# Nanobody variants against a four helix bundle protein

The target is a four helix bundle protein from Myxococcota.

Target sequence: MFGFRKLDVYKCAVQALPLAYGLADRADSEMKRQLKRAVLSISLNVAEGTGRRGDDQRQFYRIARGSALECAAVLDAIVALGDVEQEETSALEELLMRIVAMLTKMSAG

Starting nanobody, numbered sequentially rather than by an antibody scheme: DVQLQASGGGSVQAGGSLRLSCVASQNLNDFHELGWYRQVPGSQRERVALIIGDLISIAGSVEGRFTISRDNAKNSIYLQMNNLKPEDSAVYYCRAQTKYLYWGQGTQVTVSS

Folding the sequences together gives this model.
């Protein structure tokens, strides 16, 4: 088993995918592309980080954290544009907040 | 056309237990998120417990007292509520999400001091 599969942050990032893709399909084509790119980037950069060491590893975790923040920002845009209701984003936002918290700790130093 | 039917609410004294049930009109594997929210009059609905894929999320206020579970054969999710407190009194709603969000009708839980 790949070691990154044991990480809680990776599990959260993978579970964020179906929630994000479902909401993205209700948005215009640009918001859809932005949300799908950002949410996939979280799990990919976490996995990449586990193959790195030291400051290089922490930098990939910072990139993953940035992607999680980007997802939250795109969700705000999709809600502001009227494509989904705020309460429809709540489960995805819960996962994103957990991801950001974990990656903040993992990228410290 | 997803329908969710919640049941199991009632009145109980503090320290008691209740088990809520929610039956979905279709296979639970069709949903990306399943869970329970609650609402006190005048407040927004708040998360109680969610199943998101293989992950479980429990609100801190009920951690250690409430447990969420599912039975795929019965298309049902459950909320086991132990050591109930007056603060747990609320209308409890089950919800499920595909790309759209679905709510059940609420079931009242009343906890007497």
């Amino acid at each position: 088993m790949f070691g990154f599969r044991k990480l809680d942050v990776y599990k959260c990032a993978v579970q964020a995918l179906p929630l994000a893709y479902g909401l993205a399909d209700r948005a215009d084509s640009e918001m859809k592309r932005q949300l799908k790119r950002a949410v996939l980037s979280i799990s990919l950069n976490v996995a990449e980080g586990t193959g790195r060491r030291g400051d290089d590893q922490r930098q990939f975790y910072r990139i993953a954290r940035g992607s999680a923040l980007e997802c939250a920002a795109v969700l705000d845009a999709i809600v502001a544009l009227g494509d989904v209701e705020q309460e429809e984003t709540s489960a995805l936002e819960e996962l994103l907040m957990r991801i950001v918290a974990m990656l903040t700790k993992m990228s410290a130093g | 056309d997803v329908q969710l039917q919640a049941s199991g609410g009632g009145s109980v004294q503090a320290g008691g237990s209740l088990r809520l049930s929610c039956v979905a009109s279709q296979n639970l594997n069709d949903f990306h998120e399943l869970g329970w929210y609650r609402q006190v009059p005048g407040s927004q609905r708040e998360r109680v417990a969610l199943i998101i894929g293989d992950l479980i999320s429990i609100a801190g206020s009920v951690e250690g007292r409430f447990t969420i579970s599912r039975d795929n054969a019965k298309n049902s999710i459950y909320l086991q509520m132990n050591n109930l407190k007056p603060e747990d009194s609320a209308v409890y709603y089950c919800r499920a999400q595909t790309k759209y969000l679905y709510w059940g009708q609420g079931t009242q839980v009343t906890v007497s001091s």

All structures and binding effects here are computed predictions, not experimental measurements.

## 1. p.Arg95Leu

The binder's Arg95, in CDR3, hydrogen-bonds to target Ser90. What does leucine do in its place?

Result: The change is expected to reduce affinity, so the starting design remains the incumbent. No reliable binding arrangement emerges, possibly because leucine's side chain cannot supply that hydrogen bond.

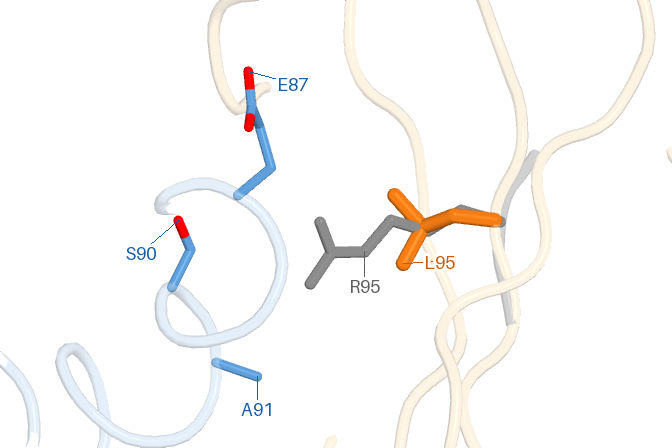
The p.Arg95Leu site, with the old side chain gray, the new one orange, and target Glu87, Ser90 and Ala91 blue. The close-ups each come from a single predicted structure, whose polar contacts are dashed; the description keeps to bonds found in a majority of the models.

## 2. p.Gln97Ile

Gln97 in CDR3 hydrogen-bonds to the backbone of target Glu88. How does isoleucine compare?

Result: Reduced affinity is expected, and the binder's placement becomes uncertain. A branched hydrocarbon probably leaves the target backbone without its polar partner.

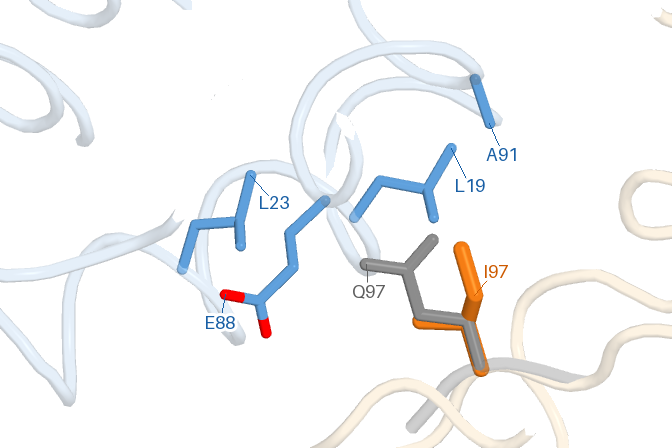
Variant p.Gln97Ile overlaid on the earlier pose, with target Leu19, Leu23, Glu88 and Ala91.

## 3. p.Leu55Val

Leu55 in CDR2 rests against target Lys11, Cys12 and Gln15. What follows from shortening it to valine?

Result: This variant is expected to enhance affinity and becomes the incumbent. Val55 touches target Cys12 and Leu95, while binder Gln97 gains contact with target Leu19. The shorter hydrophobic side chain may let the binder settle more snugly against the helices.

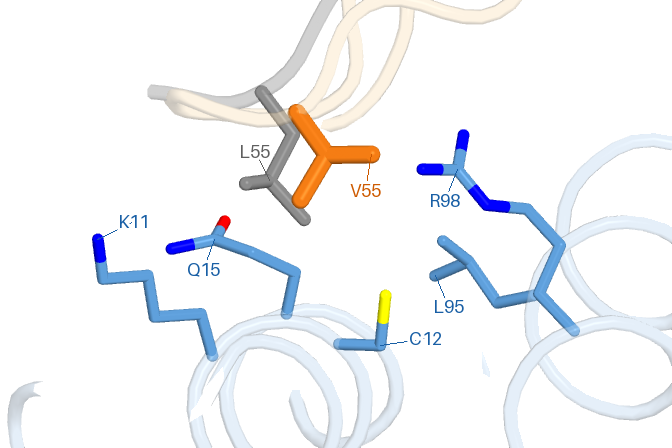
Change p.Leu55Val beside target Lys11, Cys12, Gln15 and Leu95.

## 4. p.Thr98Ser

Thr98 in CDR3 has no persistent target contact. Does replacing it with serine matter?

Result: Predicted affinity is essentially unchanged, and the incumbent keeps threonine. Serine also finds no lasting partner, suggesting that the removed methyl group contributes little.

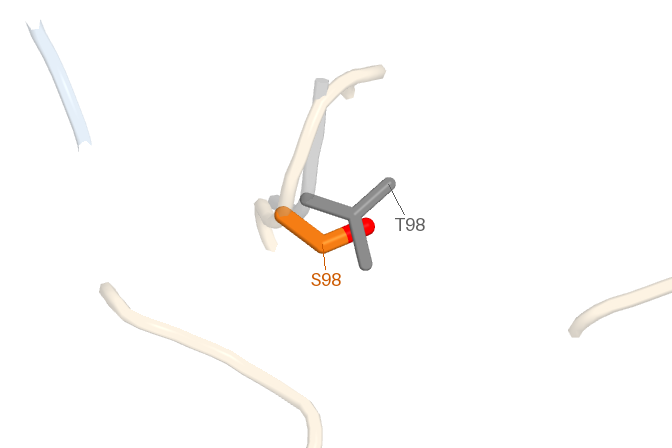
Change p.Thr98Ser, with no target residue near enough to show.

## 5. p.Ser57Glu

Ser57 in CDR2 lies against target Glu94 and hydrogen-bonds to it. What happens with glutamate here?

Result: It is expected to reduce affinity sharply. The complex has no well-defined arrangement, plausibly because the new carboxylate repels that of target Glu94.

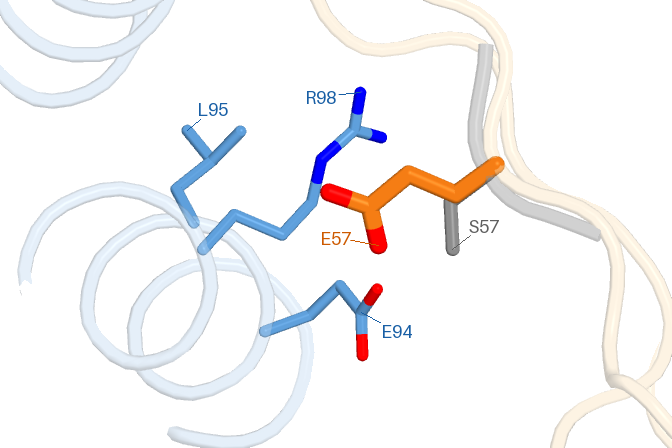
Variant p.Ser57Glu overlaid on the earlier pose, with target Glu94, Leu95 and Arg98.

## 6. p.Ile52Thr

Ile52 in CDR2 contacts target Ala91 and Leu95. How does the smaller, more polar threonine fare?

Result: A large reduction in affinity is expected, with no dependable bound structure. Threonine keeps the branching, but its hydroxyl probably suits this nonpolar patch poorly.

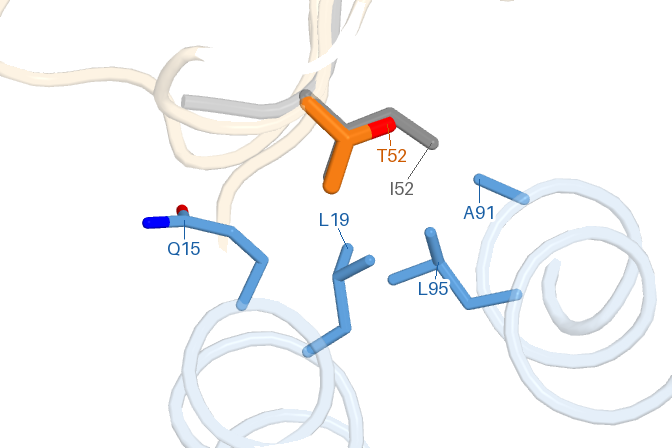
Variant p.Ile52Thr superimposed on the earlier pose, with target Gln15, Leu19, Ala91 and Leu95.

## 7. p.Ser57Met

The incumbent's Ser57 still touches and hydrogen-bonds to target Glu94. What if it becomes methionine?

Result: Methionine is expected to enhance affinity greatly and joins Val55 in the new incumbent. Met57 lies against target Glu94, Leu95 and Arg98, and binder Ile52 gains contacts with target Gln15 and Leu19. The long, flexible side chain probably covers both the leucine and the hydrocarbon stems of its charged neighbours.

That packing appears to outweigh the losses. Hydrogen bonds from binder Tyr37 to target Ser90 and from binder Arg95 to the target Glu87 backbone disappear, and binder Val55 leaves target Leu95.

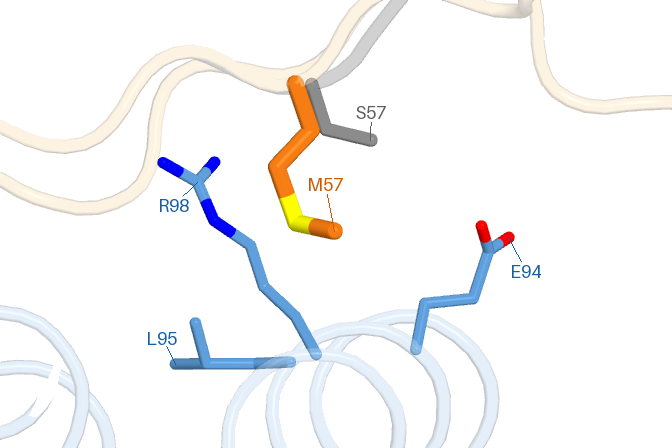
Change p.Ser57Met beside target Glu94, Leu95 and Arg98.

## 8. p.His32Tyr

His32 in CDR1 sits against target Pro18 and Leu19. What is the effect of tyrosine's larger ring?

Result: The variant is expected to reduce affinity. Tyr32 touches the same residues, so the contacts do not explain the decline, though the extra bulk may fit less comfortably.

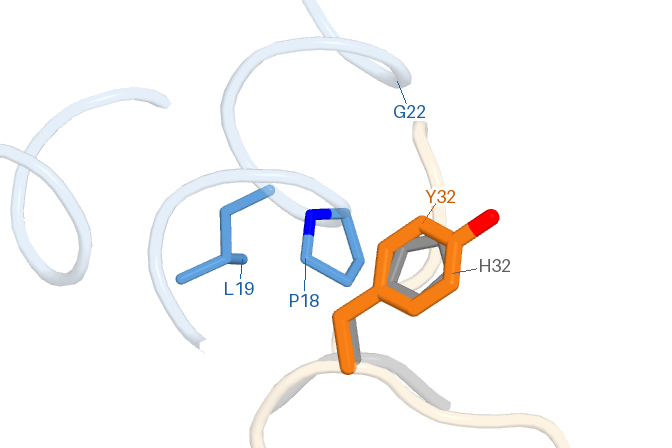
Change p.His32Tyr near target Pro18, Leu19 and Gly22.

## 9. p.Asp54Ser

Asp54 in CDR2 only grazes target Gln15. What does an uncharged serine do?

Result: Affinity is expected to stay about the same, and aspartate is retained. Ser54 makes equally marginal contact, so the charge seems to matter little here.

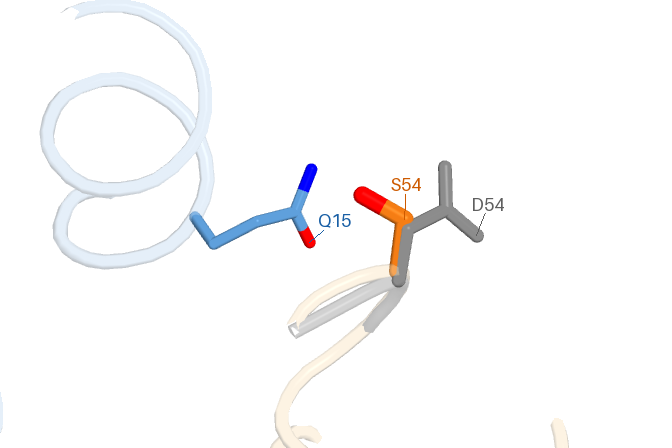
Change p.Asp54Ser near target Gln15.

## 10. p.His32Trp

Binder His32 contacts target Pro18 and Leu19. How does tryptophan's double ring compare?

Result: Tryptophan is expected to reduce affinity greatly, and the binder cannot be placed reliably. Together with the tyrosine result, this suggests that larger rings fit progressively worse against the helix.

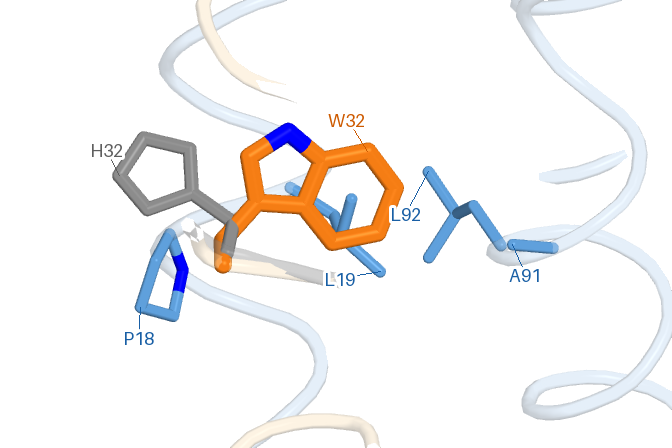
Variant p.His32Trp overlaid on the earlier pose, with target Pro18, Leu19, Ala91 and Leu92.

## 11. p.Glu33Met

Glu33 in CDR1 touches target Ala91. What happens when nonpolar methionine replaces it?

Result: Expected affinity falls steeply, and no clear binding mode emerges. Contact with an alanine does not explain this; the carboxylate may help organize the binder's own loops.

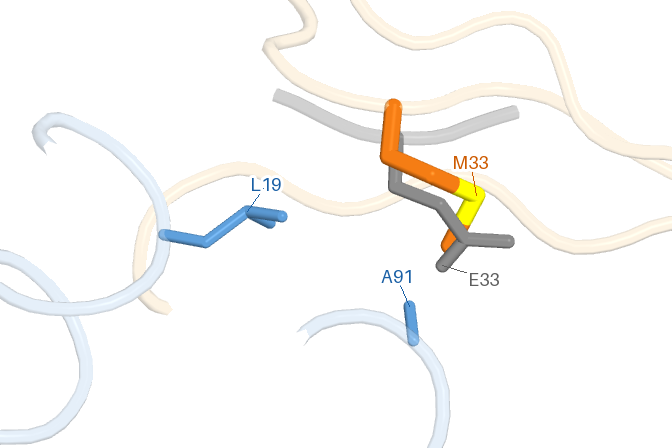
Change p.Glu33Met with target Leu19 and Ala91.

## 12. p.Glu33Trp

What if binder Glu33, against target Ala91, becomes the broad, aromatic tryptophan instead?

Result: This too is expected to reduce affinity sharply, leaving the bound geometry unresolved. Crowding is possible, but the methionine result points toward the loss of something specific to glutamate.

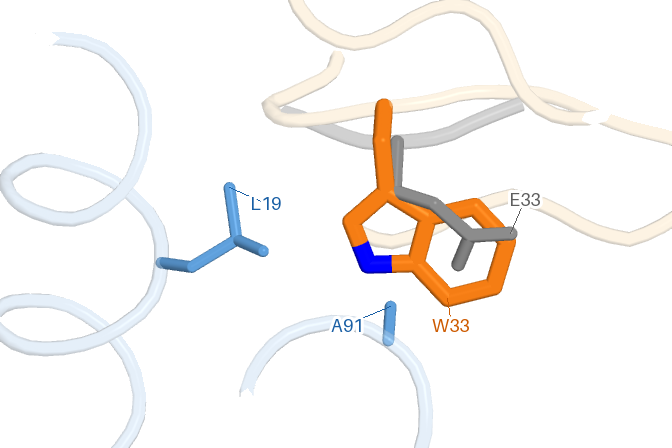
Change p.Glu33Trp with target Leu19 and Ala91.

## 13. p.Leu101Arg

Leu101 in CDR3 lies against target Glu87 and Glu88. How does positively charged arginine fare beside these acids?

Result: A large loss of affinity is predicted, with no trustworthy placement of the binder. Leucine probably fits against the glutamates' nonpolar portions in a way that arginine cannot, despite its complementary charge.

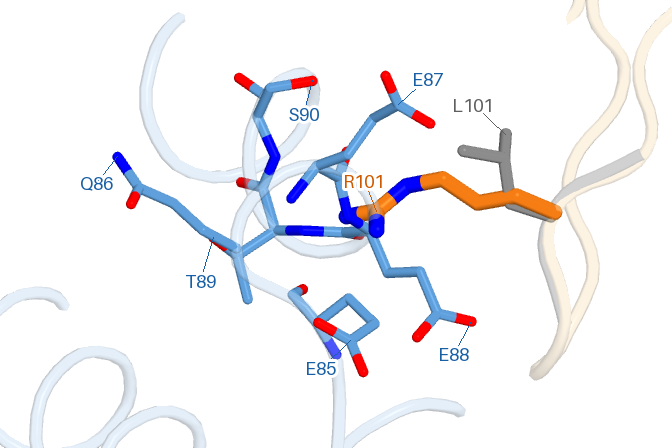
Variant p.Leu101Arg superimposed on the earlier pose, with target Glu87, Glu88 and their neighbours.

## 14. p.Ile52Glu

Binder Ile52 now contacts target Gln15, Leu19, Ala91 and Leu95. What does glutamate do among them?

Result: The change is expected to reduce affinity greatly, and the complex becomes poorly defined. Burying a charge is costly, and both glutamate and threonine suggest that this site needs a hydrophobic side chain.

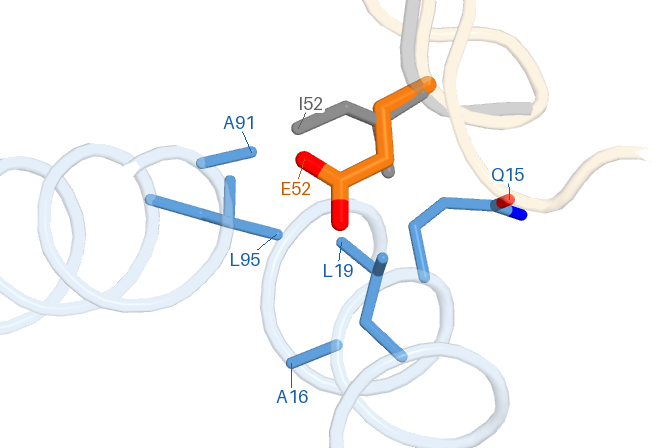
Variant p.Ile52Glu overlaid on the earlier pose, with target Gln15, Leu19, Ala91 and Leu95.

## 15. p.Tyr100Gly

Tyr100 in CDR3 leans on target Arg26. What follows from removing its side chain?

Result: Much lower affinity is expected. Gly100 has no lasting target contact, binder Lys99 loses its packing against target Gly22 and Arg26, and binder Gln97 leaves target Leu19. These wider losses suggest that glycine also loosens the loop.

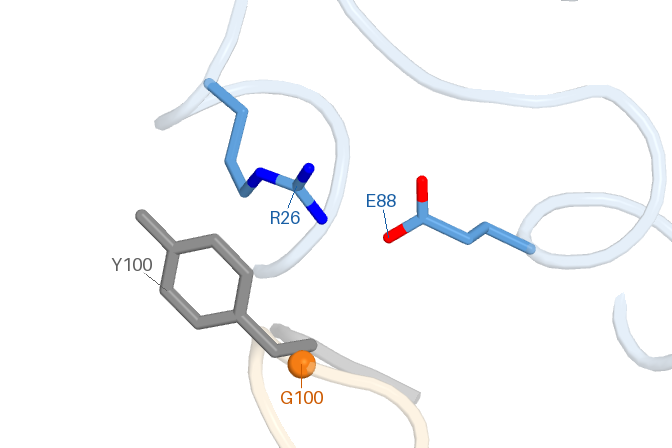
Change p.Tyr100Gly near target Arg26 and Glu88.

## 16. p.Gly53Arg

Gly53 in CDR2 just brushes target Gln15. What does adding an arginine side chain do?

Result: It is expected to reduce affinity substantially. Arg53 rests against target Gln15, but binder Gln97 loses contact with target Leu19. The added bulk may shift the binder, or the loop may need glycine's backbone freedom.

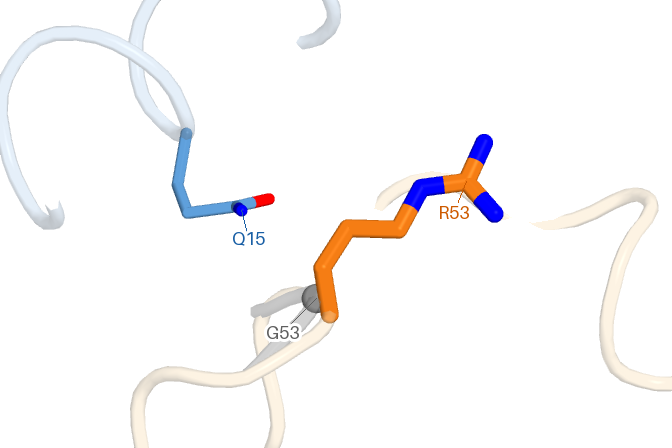
Change p.Gly53Arg beside target Gln15.

## 17. p.Leu50Tyr

Leu50 in CDR2 touches target Ala91. How does tyrosine, with its ring and hydroxyl, compare?

Result: Tyrosine is expected to reduce affinity. It keeps the contact and hydrogen-bonds to target Glu94. Hydrogen bonds also form between the binder's Asp54 backbone and target Gln15, and between binder Arg95 and the target Glu87 backbone. However, binder Ile52 loses target Leu19, and binder Arg95 loses its bond to target Ser90. The ring may displace interactions worth more than those it adds.

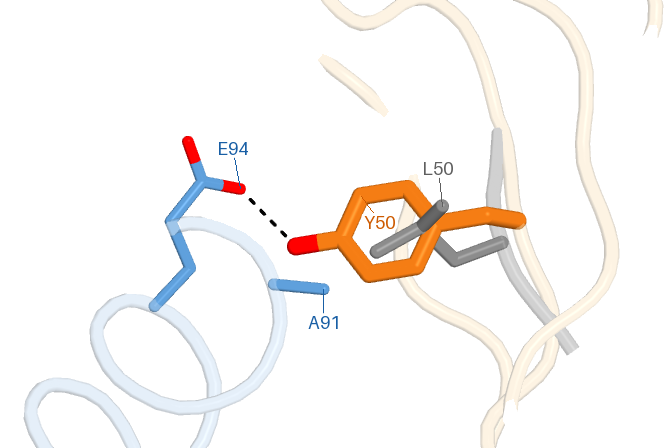
Change p.Leu50Tyr beside target Ala91 and Glu94.

## 18. p.Glu33Gly

Binder Glu33 still contacts target Ala91. What happens when it is cut back to glycine?

Result: A steep reduction in affinity is expected, without a reliable bound arrangement. Small, medium and large replacements all fare badly, which suggests that glutamate's chemistry matters beyond its size.

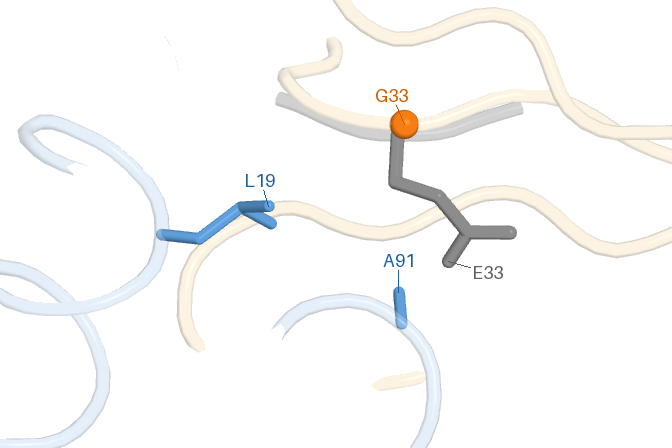
Change p.Glu33Gly with target Leu19 and Ala91.

## 19. p.Leu50Thr

Binder Leu50 rests against target Ala91. What does the smaller threonine do there?

Result: This change is expected to enhance affinity, and the variant becomes the incumbent. Thr50 has no persistent target contact, so direct interactions do not explain the gain. Given the tyrosine result, less bulk may allow neighbouring residues to sit better.

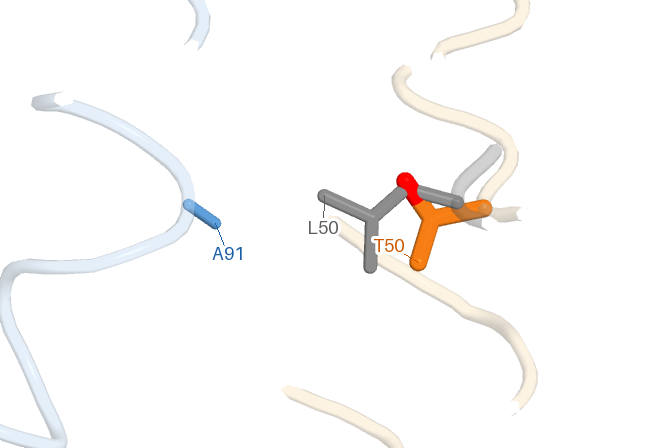
Change p.Leu50Thr near target Ala91.

## The final design and what the target favors

The best design carries p.Leu50Thr + p.Leu55Val + p.Ser57Met. Together these changes are expected to enhance affinity greatly over the start, and the interface is predicted with confidence.

Final sequence: DVQLQASGGGSVQAGGSLRLSCVASQNLNDFHELGWYRQVPGSQRERVATIIGDVIMIAGSVEGRFTISRDNAKNSIYLQMNNLKPEDSAVYYCRAQTKYLYWGQGTQVTVSS

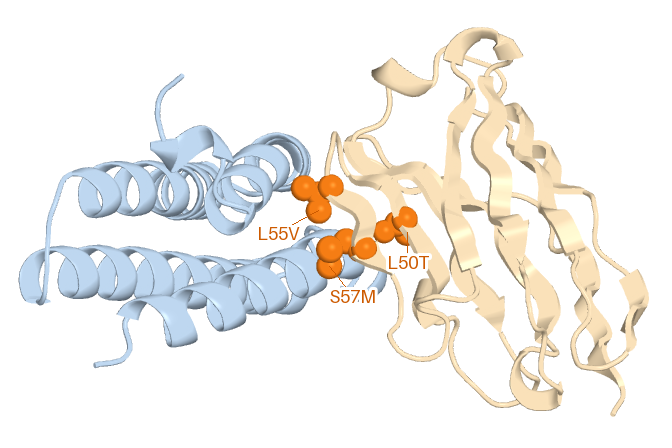
The whole final complex, with the target pale blue, the binder pale orange and the changed side chains as orange spheres.

In CDR2, the predictions favor well-fitted hydrophobic side chains. Binder Ile52 covers target Gln15, Leu19 and Leu95, compact Val55 meets target Cys12 and Gln15, and flexible Met57 spans target Glu94, Leu95 and Arg98. At binder position 50, threonine is preferred to bulkier residues. Elsewhere on the binder, the favored packing comes from the modest ring of His32 on target Pro18 and Leu19, aromatic Tyr100 on target Arg26, Lys99 on target Gly22 and Arg26, and nonpolar Leu101 on target Glu87 and Glu88. Framework Trp103 also touches target Glu87.

The predictions also favor keeping the binder's polar anchors: Arg95 bonded to target Ser90, and Gln97 to the target Glu88 backbone. Binder Glu33 appears important, although its contact does not show why. The final model also has a salt bridge from framework Arg47 to target Glu94, and backbone hydrogen bonds from binder Ile56 and Lys99 to target Arg98 and Arg26, respectively.

The predictions argue against larger rings at binder position 32, polar residues at 52, arginine at 53 or 101, glutamate at 57 and glycine at 100. Serine at 54 or 98 makes little predicted difference.